User: The target is an Lcl C-terminal domain-containing protein from Bacteroidota, possibly just one domain of it.

Target sequence: MEIGEAYQGGIIAYILQPGDEGYDTKVTHGIIAAPVDQSTGIQWYNGSYTTTGVTGTALGTGQANTTAIVNSQGSGSYAAQLCNDLVLNDYDEWYLPSKDELNKLYLNREAIGGFLISVLYWSSTENAALYAWTHDLNGFQVFNIKDLRLRVRAVRTF

Starting minibinder: MSEEEREAYKAFAEGEIEIDEQRLYELDDGTVIKLSFIEKYVFVFIRDENGEESKSVEPREDFE

Computed backbone of the complex, before any changes:
């Protein structure tokens, strides 16, 4: 089992290592990236600039973040809702990666494939009522205004 | 940030225009600075020693 391998409806994007929260010496755990971007341009907010209170940055927090955003913002056309509603390759546990999970996708971007470089991807990590964290897939994470139409790559845990 | 600057940044962020050049600096205290040269602007991204990240915009002519 290796990064870049097709597995459970996507591509293995990261494998938990010793010291990562949730690492298990007997069971391999990790992150699966969807094979393609789920959007080339979608906003983070639901149309209103309100805090969701979602601050999870760490590896392993993106699923809870995604659920919390949807619970806070309600139904709408936005990044977290897109991932939460996604049914892809018979899986429905897709979520918007947290800031640190998205950075793992960046580090392994060549093995995963399908990323557009030098453009911005949304994470599920809020910065403030106006801002959420993004990754430029070129080494930098920056918060941006939530109304920008940015790219989304959904992920799952395994 | 002026309206023109915001439009340029938005076009870059949404993948509509290409970056002409990027420069990356790491300071002694661990601060990282990225300059993205786009049209007549430089978008400045800073990650300080505590990991706090920010952005601003400057005239490209200031960076030659």

All structures and outcomes here are computed, and none is measured.

What does A13K+V32T do to the binder?

Model: The mutant ranks lower than the starting design, which stays as the current lead. Binder Ala13, in helix 1, grazes target Leu120, Leu148 and Leu150, while Val32 in strand 2 rests against target Phe140. The mutant has no reliable placement, perhaps because both edits bring polar groups to hydrophobic surfaces.

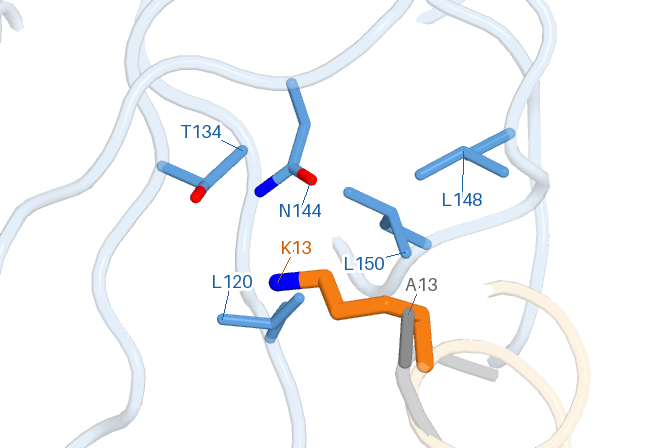
A13K overlaid on the earlier pose near target Leu120, Leu148 and Leu150, with the old side chain gray, the new one orange and target residues blue. These views use one predicted model apiece and draw its polar contacts as dashes; a bond that most other predictions lack is treated as absent in the text.

User: What about K34S+E53Q?

Model: Predicted binding is stronger, and this becomes the current lead. In strand 2, Ser34 gives up the lysine's salt bridge to target Asp136 but still touches Phe140. In strand 4, Gln53 keeps contact with target Gln141 and adds a hydrogen bond to its backbone, which an amide can donate and a carboxylate cannot. That may help offset the lost salt bridge and a lost hydrogen bond from binder Lys55 to target Asn144.

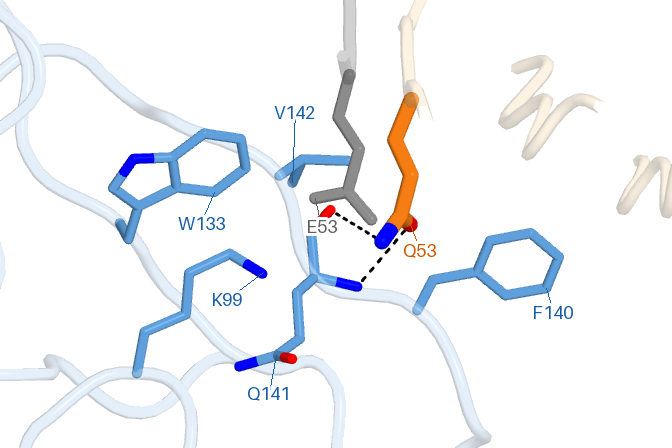
E53Q beside target Trp133, Gln141 and Val142.

User: How does K10R+I38A fare?

Model: It is strongly favored by the calculation and takes over as the current lead. Binder Arg10 in helix 1 lies against target Leu148, as the lysine did, and loop position 38 makes no lasting target contact with either side chain. These contacts do not explain the gain, and neither edit can be credited alone.

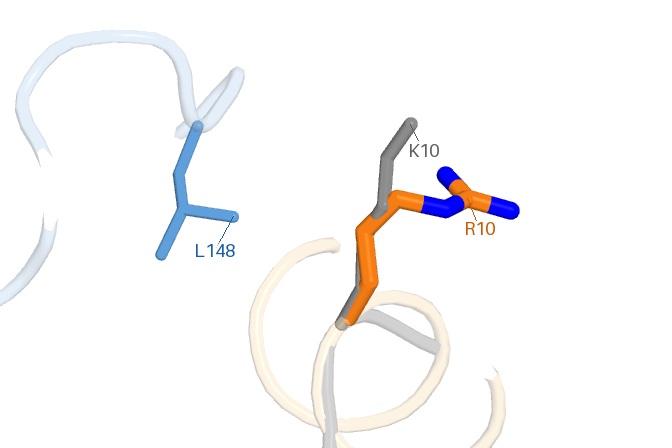
K10R next to target Leu148.

User: And R10K+A13S?

Model: This is a much poorer predicted binder, so both edits are dropped. No dependable pose remains. Lysine has already proved able to touch target Leu148 from binder position 10, which casts some suspicion on Ser13 and its hydroxyl near the target's leucines. Undoing Arg10 could also contribute.

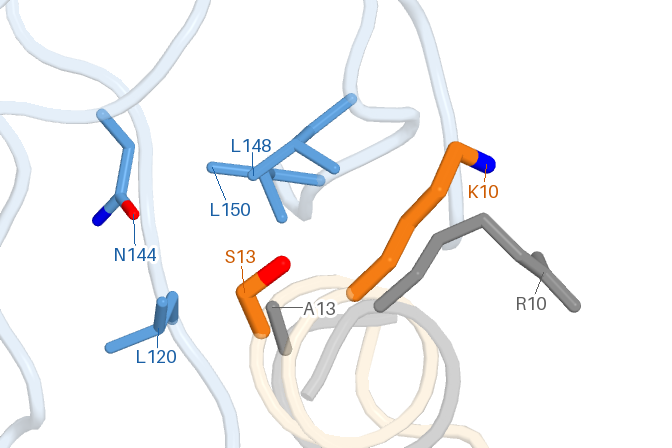
A13S and R10K overlaid on the earlier pose, near target Leu120, Leu148 and Leu150.

User: What happens with E14Q+F45E?

Model: The mutant ranks far below the current lead. Binder Glu14 in helix 1 normally lies against target Arg149 and hydrogen bonds to its backbone, while Phe45 in strand 3 covers target Asp136, Phe140 and Val142. Now the binder shifts: Gln14 only brushes the area around target Trp133, and Glu45 meets Tyr131. Binder Tyr9 and Gln53 also lose contacts. A carboxylate probably suits the ring's partly hydrophobic, partly acidic site poorly.

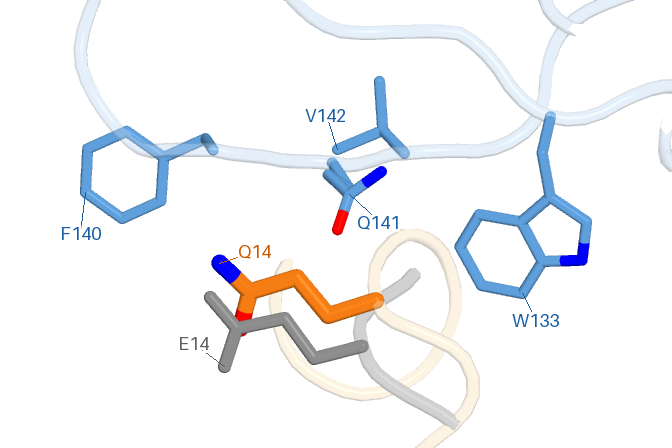
E14Q near target Trp133, Phe140, Gln141 and Val142, with the old binder overlaid on the new pose.

User: How about F45R+Q53H?

Model: Together they are predicted to be very harmful. Binder Arg45 forms a salt bridge with target Asp136 and still touches Phe140, but leaves Val142. His53 meets target Val142 and Phe143, giving up the glutamine's contact with Trp133 and hydrogen bond to the Gln141 backbone. Binder Tyr9, Arg10 and Arg47 lose packing too, and Arg10 approaches the like-charged target Arg149. One new salt bridge apparently cannot repay all that.

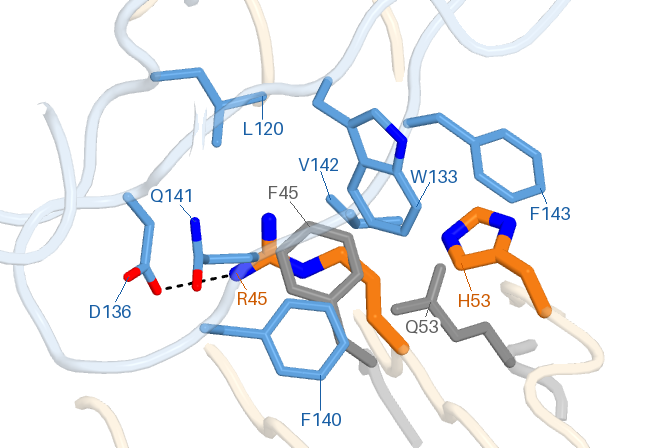
F45R and Q53H among target Trp133, Asp136, Phe140, Val142 and Phe143.

User: What comes of A13E+R47H?

Model: Predicted binding is far weaker, with no trustworthy pose. Binder Glu13 would bring a charge to the target's leucine cluster. In strand 3, binder Arg47 lies on target Phe140 and hydrogen bonds to the Gln141 backbone, a reach the shorter histidine may lack.

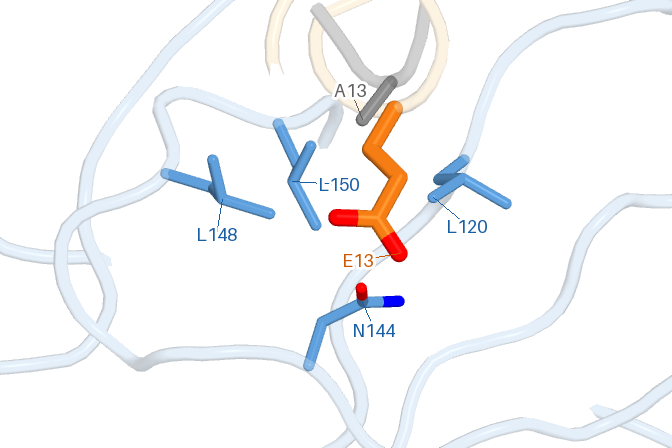
A13E overlaid on the earlier pose, facing target Leu120, Leu148 and Leu150.

User: Where does Q22N+Q53E land?

Model: It ranks lower than the current lead. In strand 1, binder Asn22 keeps the hydrogen bond to target Ser118 but loses the longer glutamine's packing against Ser118 and Asn138. Glu53 loses the hydrogen bond to the target's Gln141 backbone and only skims Trp133. This fits a preference for glutamine at 53, although the shortening at 22 may share the cost.

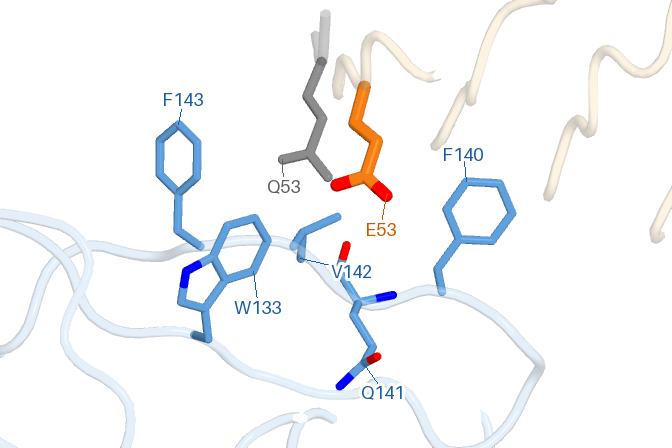
Q53E beside target Trp133, Gln141 and Val142.

User: What is the result of G15L+L24N?

Model: The calculation strongly disfavors it and finds no convincing placement. Binder Gly15 sits in a loop, just touching target Val119, and a leucine might crowd that spot or restrict the backbone. In strand 1, binder Leu24 rests on target Asn138, a contact that the smaller, polar asparagine might not maintain.

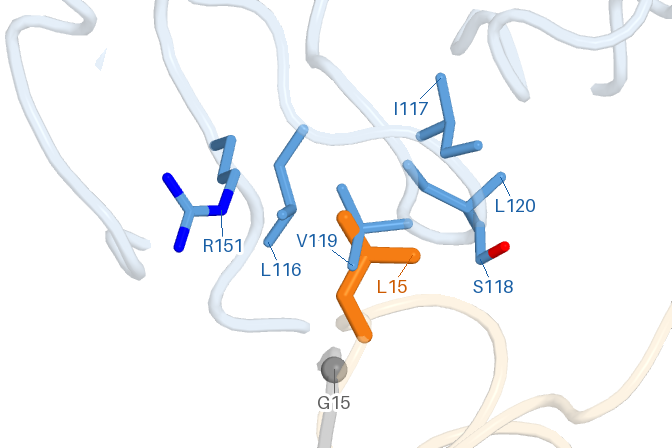
G15L overlaid on the earlier pose, near target Ser118, Val119 and Leu120.

User: And S34N+R47K?

Model: It is a poorer predicted binder. In the current lead, binder Ser34 hydrogen bonds to target Asp136, and Asn34 loses that bond. Lys47 hydrogen bonds to the target backbone at Gly139 instead of Gln141. Both positions still touch target Phe140, and binder Phe45 gains contact with target Leu120, so the cost may lie in the altered polar contacts.

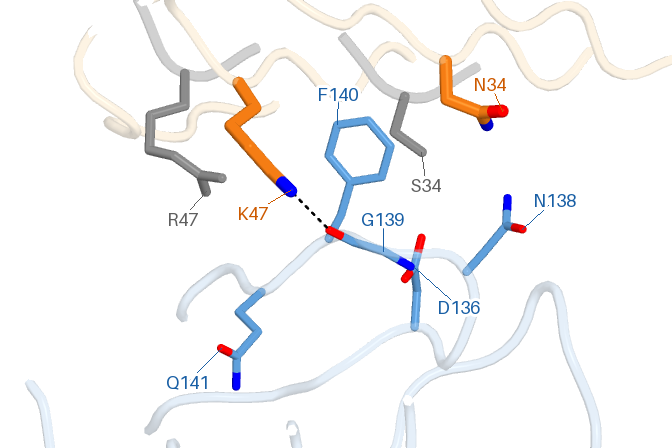
S34N and R47K around target Asp136, Gly139, Phe140 and Gln141.

User: What does Y9F+A13V do?

Model: Its ranking falls a long way, and its position on the target becomes uncertain. Binder Tyr9 in helix 1 lies against target Asn144 and hydrogen bonds to it, and phenylalanine lacks the hydroxyl for that. Val13 is hydrophobic, but its branched shape may fit the target's leucines or the binder's helix less well than alanine.

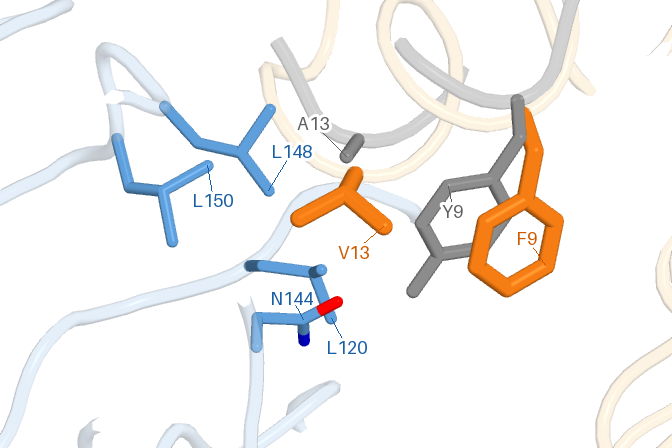
A13V and Y9F overlaid on the earlier pose, near target Leu120, Asn144 and Leu148.

User: How does F12V+E14I compare?

Model: Predicted binding is much weaker, without a credible pose. Binder Phe12 only grazes target Ser118, though it might support the binder's own fold. Ile14 removes the carboxylate suited to target Arg149. Both replacements also branch close to the backbone, which could destabilize helix 1.

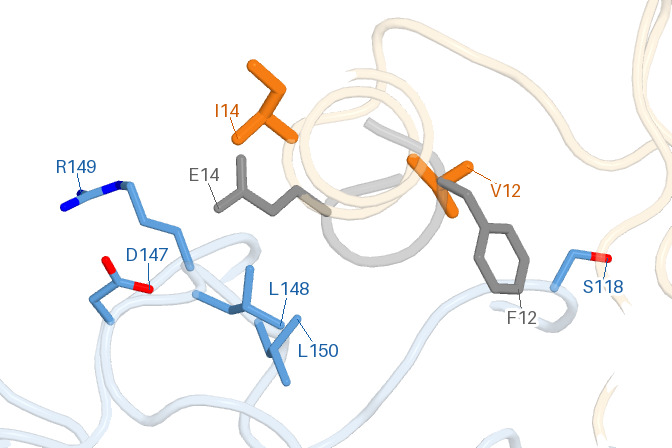
E14I and F12V overlaid on the earlier pose, with target Ser118, Leu148 and Arg149.

User: What about Q22R+L24I?

Model: The pair is predicted to be harmless but no real help, so the current lead stays. Binder Arg22 keeps the hydrogen bond and packing with target Ser118 but leaves Asn138, which Ile24 touches only lightly. This part of strand 1 seems to tolerate some change.

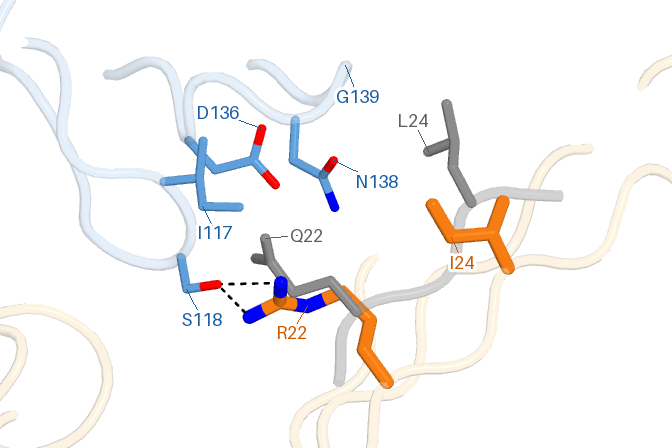
Q22R and L24I near target Ser118 and Asn138.

User: And G15E+R47A?

Model: This mutant is heavily disfavored by the calculation, and no reliable pose emerges. Binder Glu15 adds bulk and charge beside target Val119, and, like leucine, sacrifices glycine's flexibility. Ala47 is presumably too short to cover target Phe140 and has no side-chain donor for the Gln141 backbone.

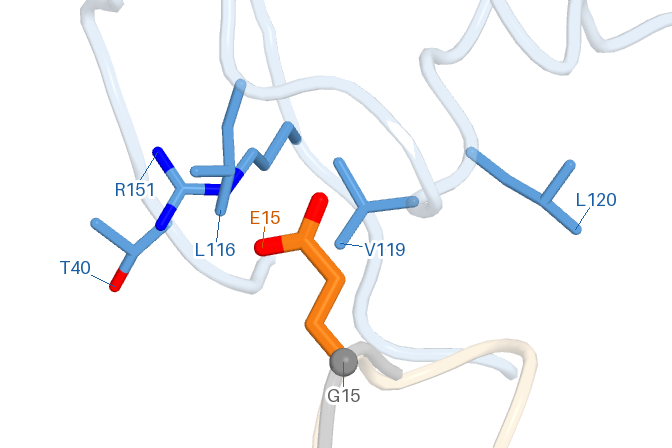
G15E overlaid on the earlier pose, beside target Val119 and Leu120.

User: What happens with E14F+F45Y?

Model: It ranks far lower, with no well-defined placement. Binder Phe14 cannot reproduce the glutamate's side-chain hydrogen bonding at target Arg149. Tyr45 keeps a ring for target Phe140 and Val142 but adds a hydroxyl that may not fit. The pairing leaves open whether tyrosine alone is tolerated.

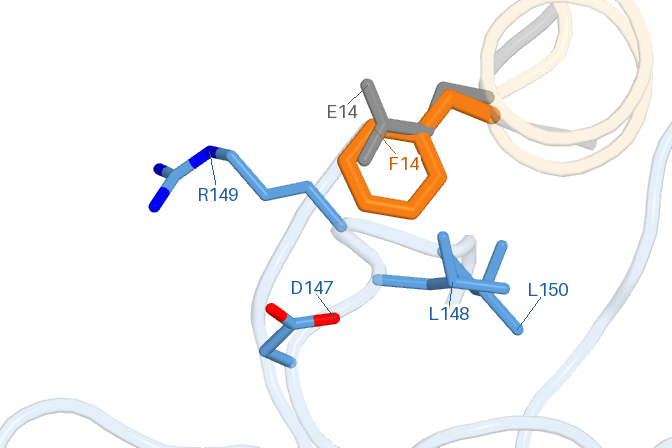
E14F overlaid on the earlier pose, near target Asp147, Leu148 and Arg149.

User: How does R10Y+E14V fare?

Model: The edits are predicted to be very harmful, leaving no dependable pose. Binder Tyr10 puts a rigid ring where a flexible, positive side chain meets target Leu148, and Val14 removes the acid facing target Arg149. Every replacement of Glu14 so far accompanies a large drop, which suggests it matters, though each comes with another edit.

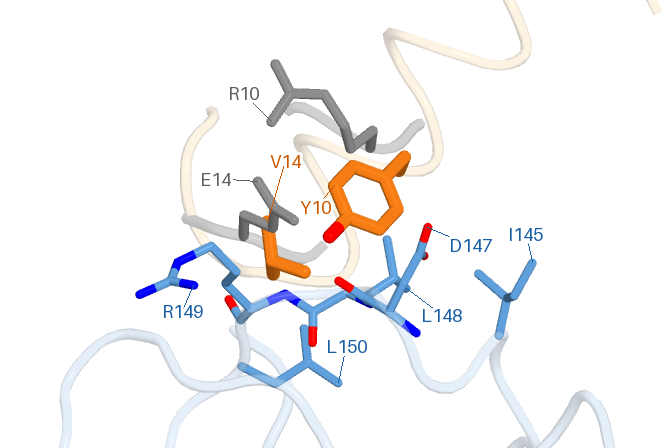
E14V and R10Y overlaid on the earlier pose, near target Asp147, Leu148 and Arg149.

User: What does Q22R+I46N do?

Model: It is a better predicted binder and becomes the current lead. Binder Arg22 trades the glutamine's contacts with target Ser118 for a hydrogen bond to the Ile117 backbone, while staying against Asn138. Position 46 in strand 3 only brushes target Phe140 either way. Binder Phe45 gains contact with target Leu120, and Gln53 with target Phe143. Since Q22R brings no gain alongside L24I, its effect may depend on its neighbors, or Asn46 may help indirectly.

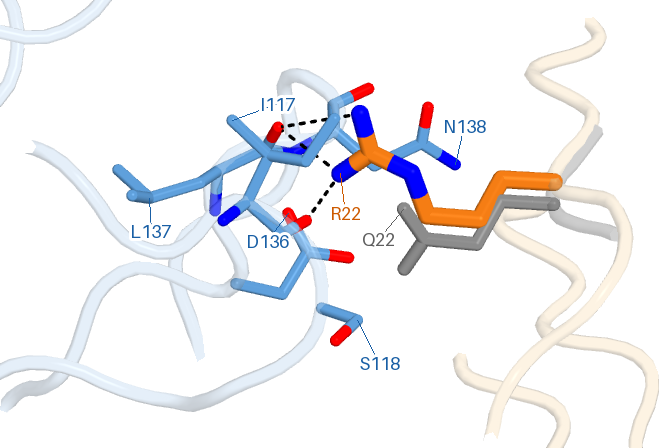
Q22R near target Ile117, Ser118 and Asn138.

User: Which design is best overall?

Model: That mutant is, carrying K10R+Q22R+K34S+I38A+I46N+E53Q relative to the start. It ranks far above the starting design, and its interface is predicted with confidence.

Final sequence: MSEEEREAYRAFAEGEIEIDERRLYELDDGTVISLSFAEKYVFVFNRDENGEQSKSVEPREDFE

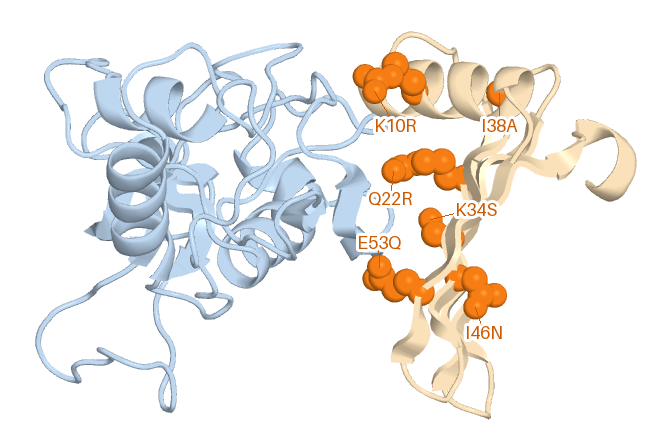
The whole final complex, with the target pale blue, the binder pale orange and side chains that differ from the start as orange spheres.

User: What does this target want from a binder?

Model: The predictions favor hydrophobic cover over target Leu120, Phe140 and Val142, bordered by well-placed hydrogen bonds. On the binder's strands, that means aromatic Phe45 at the center, Val32 and long Arg47 against Phe140, and small Ser34 bonding to target Asp136 and Asn138. Binder Gln53 and Lys55 supply donors to the target backbone at Gln141 and Phe143, while binder Arg22 reaches that of Ile117.

In the binder's helix, they favor Tyr9 bonding to target Asn144, small Ala13 against target Leu120, and complementary charges. In the final model, binder Arg10 pairs with target Asp147, and binder Glu14 and loop residue Glu16 pair with target Arg149.

Because the edits come in pairs, each position's role is an inference. The predictions nevertheless argue against enlarging binder Ala13 or Gly15, removing the acid at 14, putting a charge at 45, shortening Arg47 or giving up the amide at 53.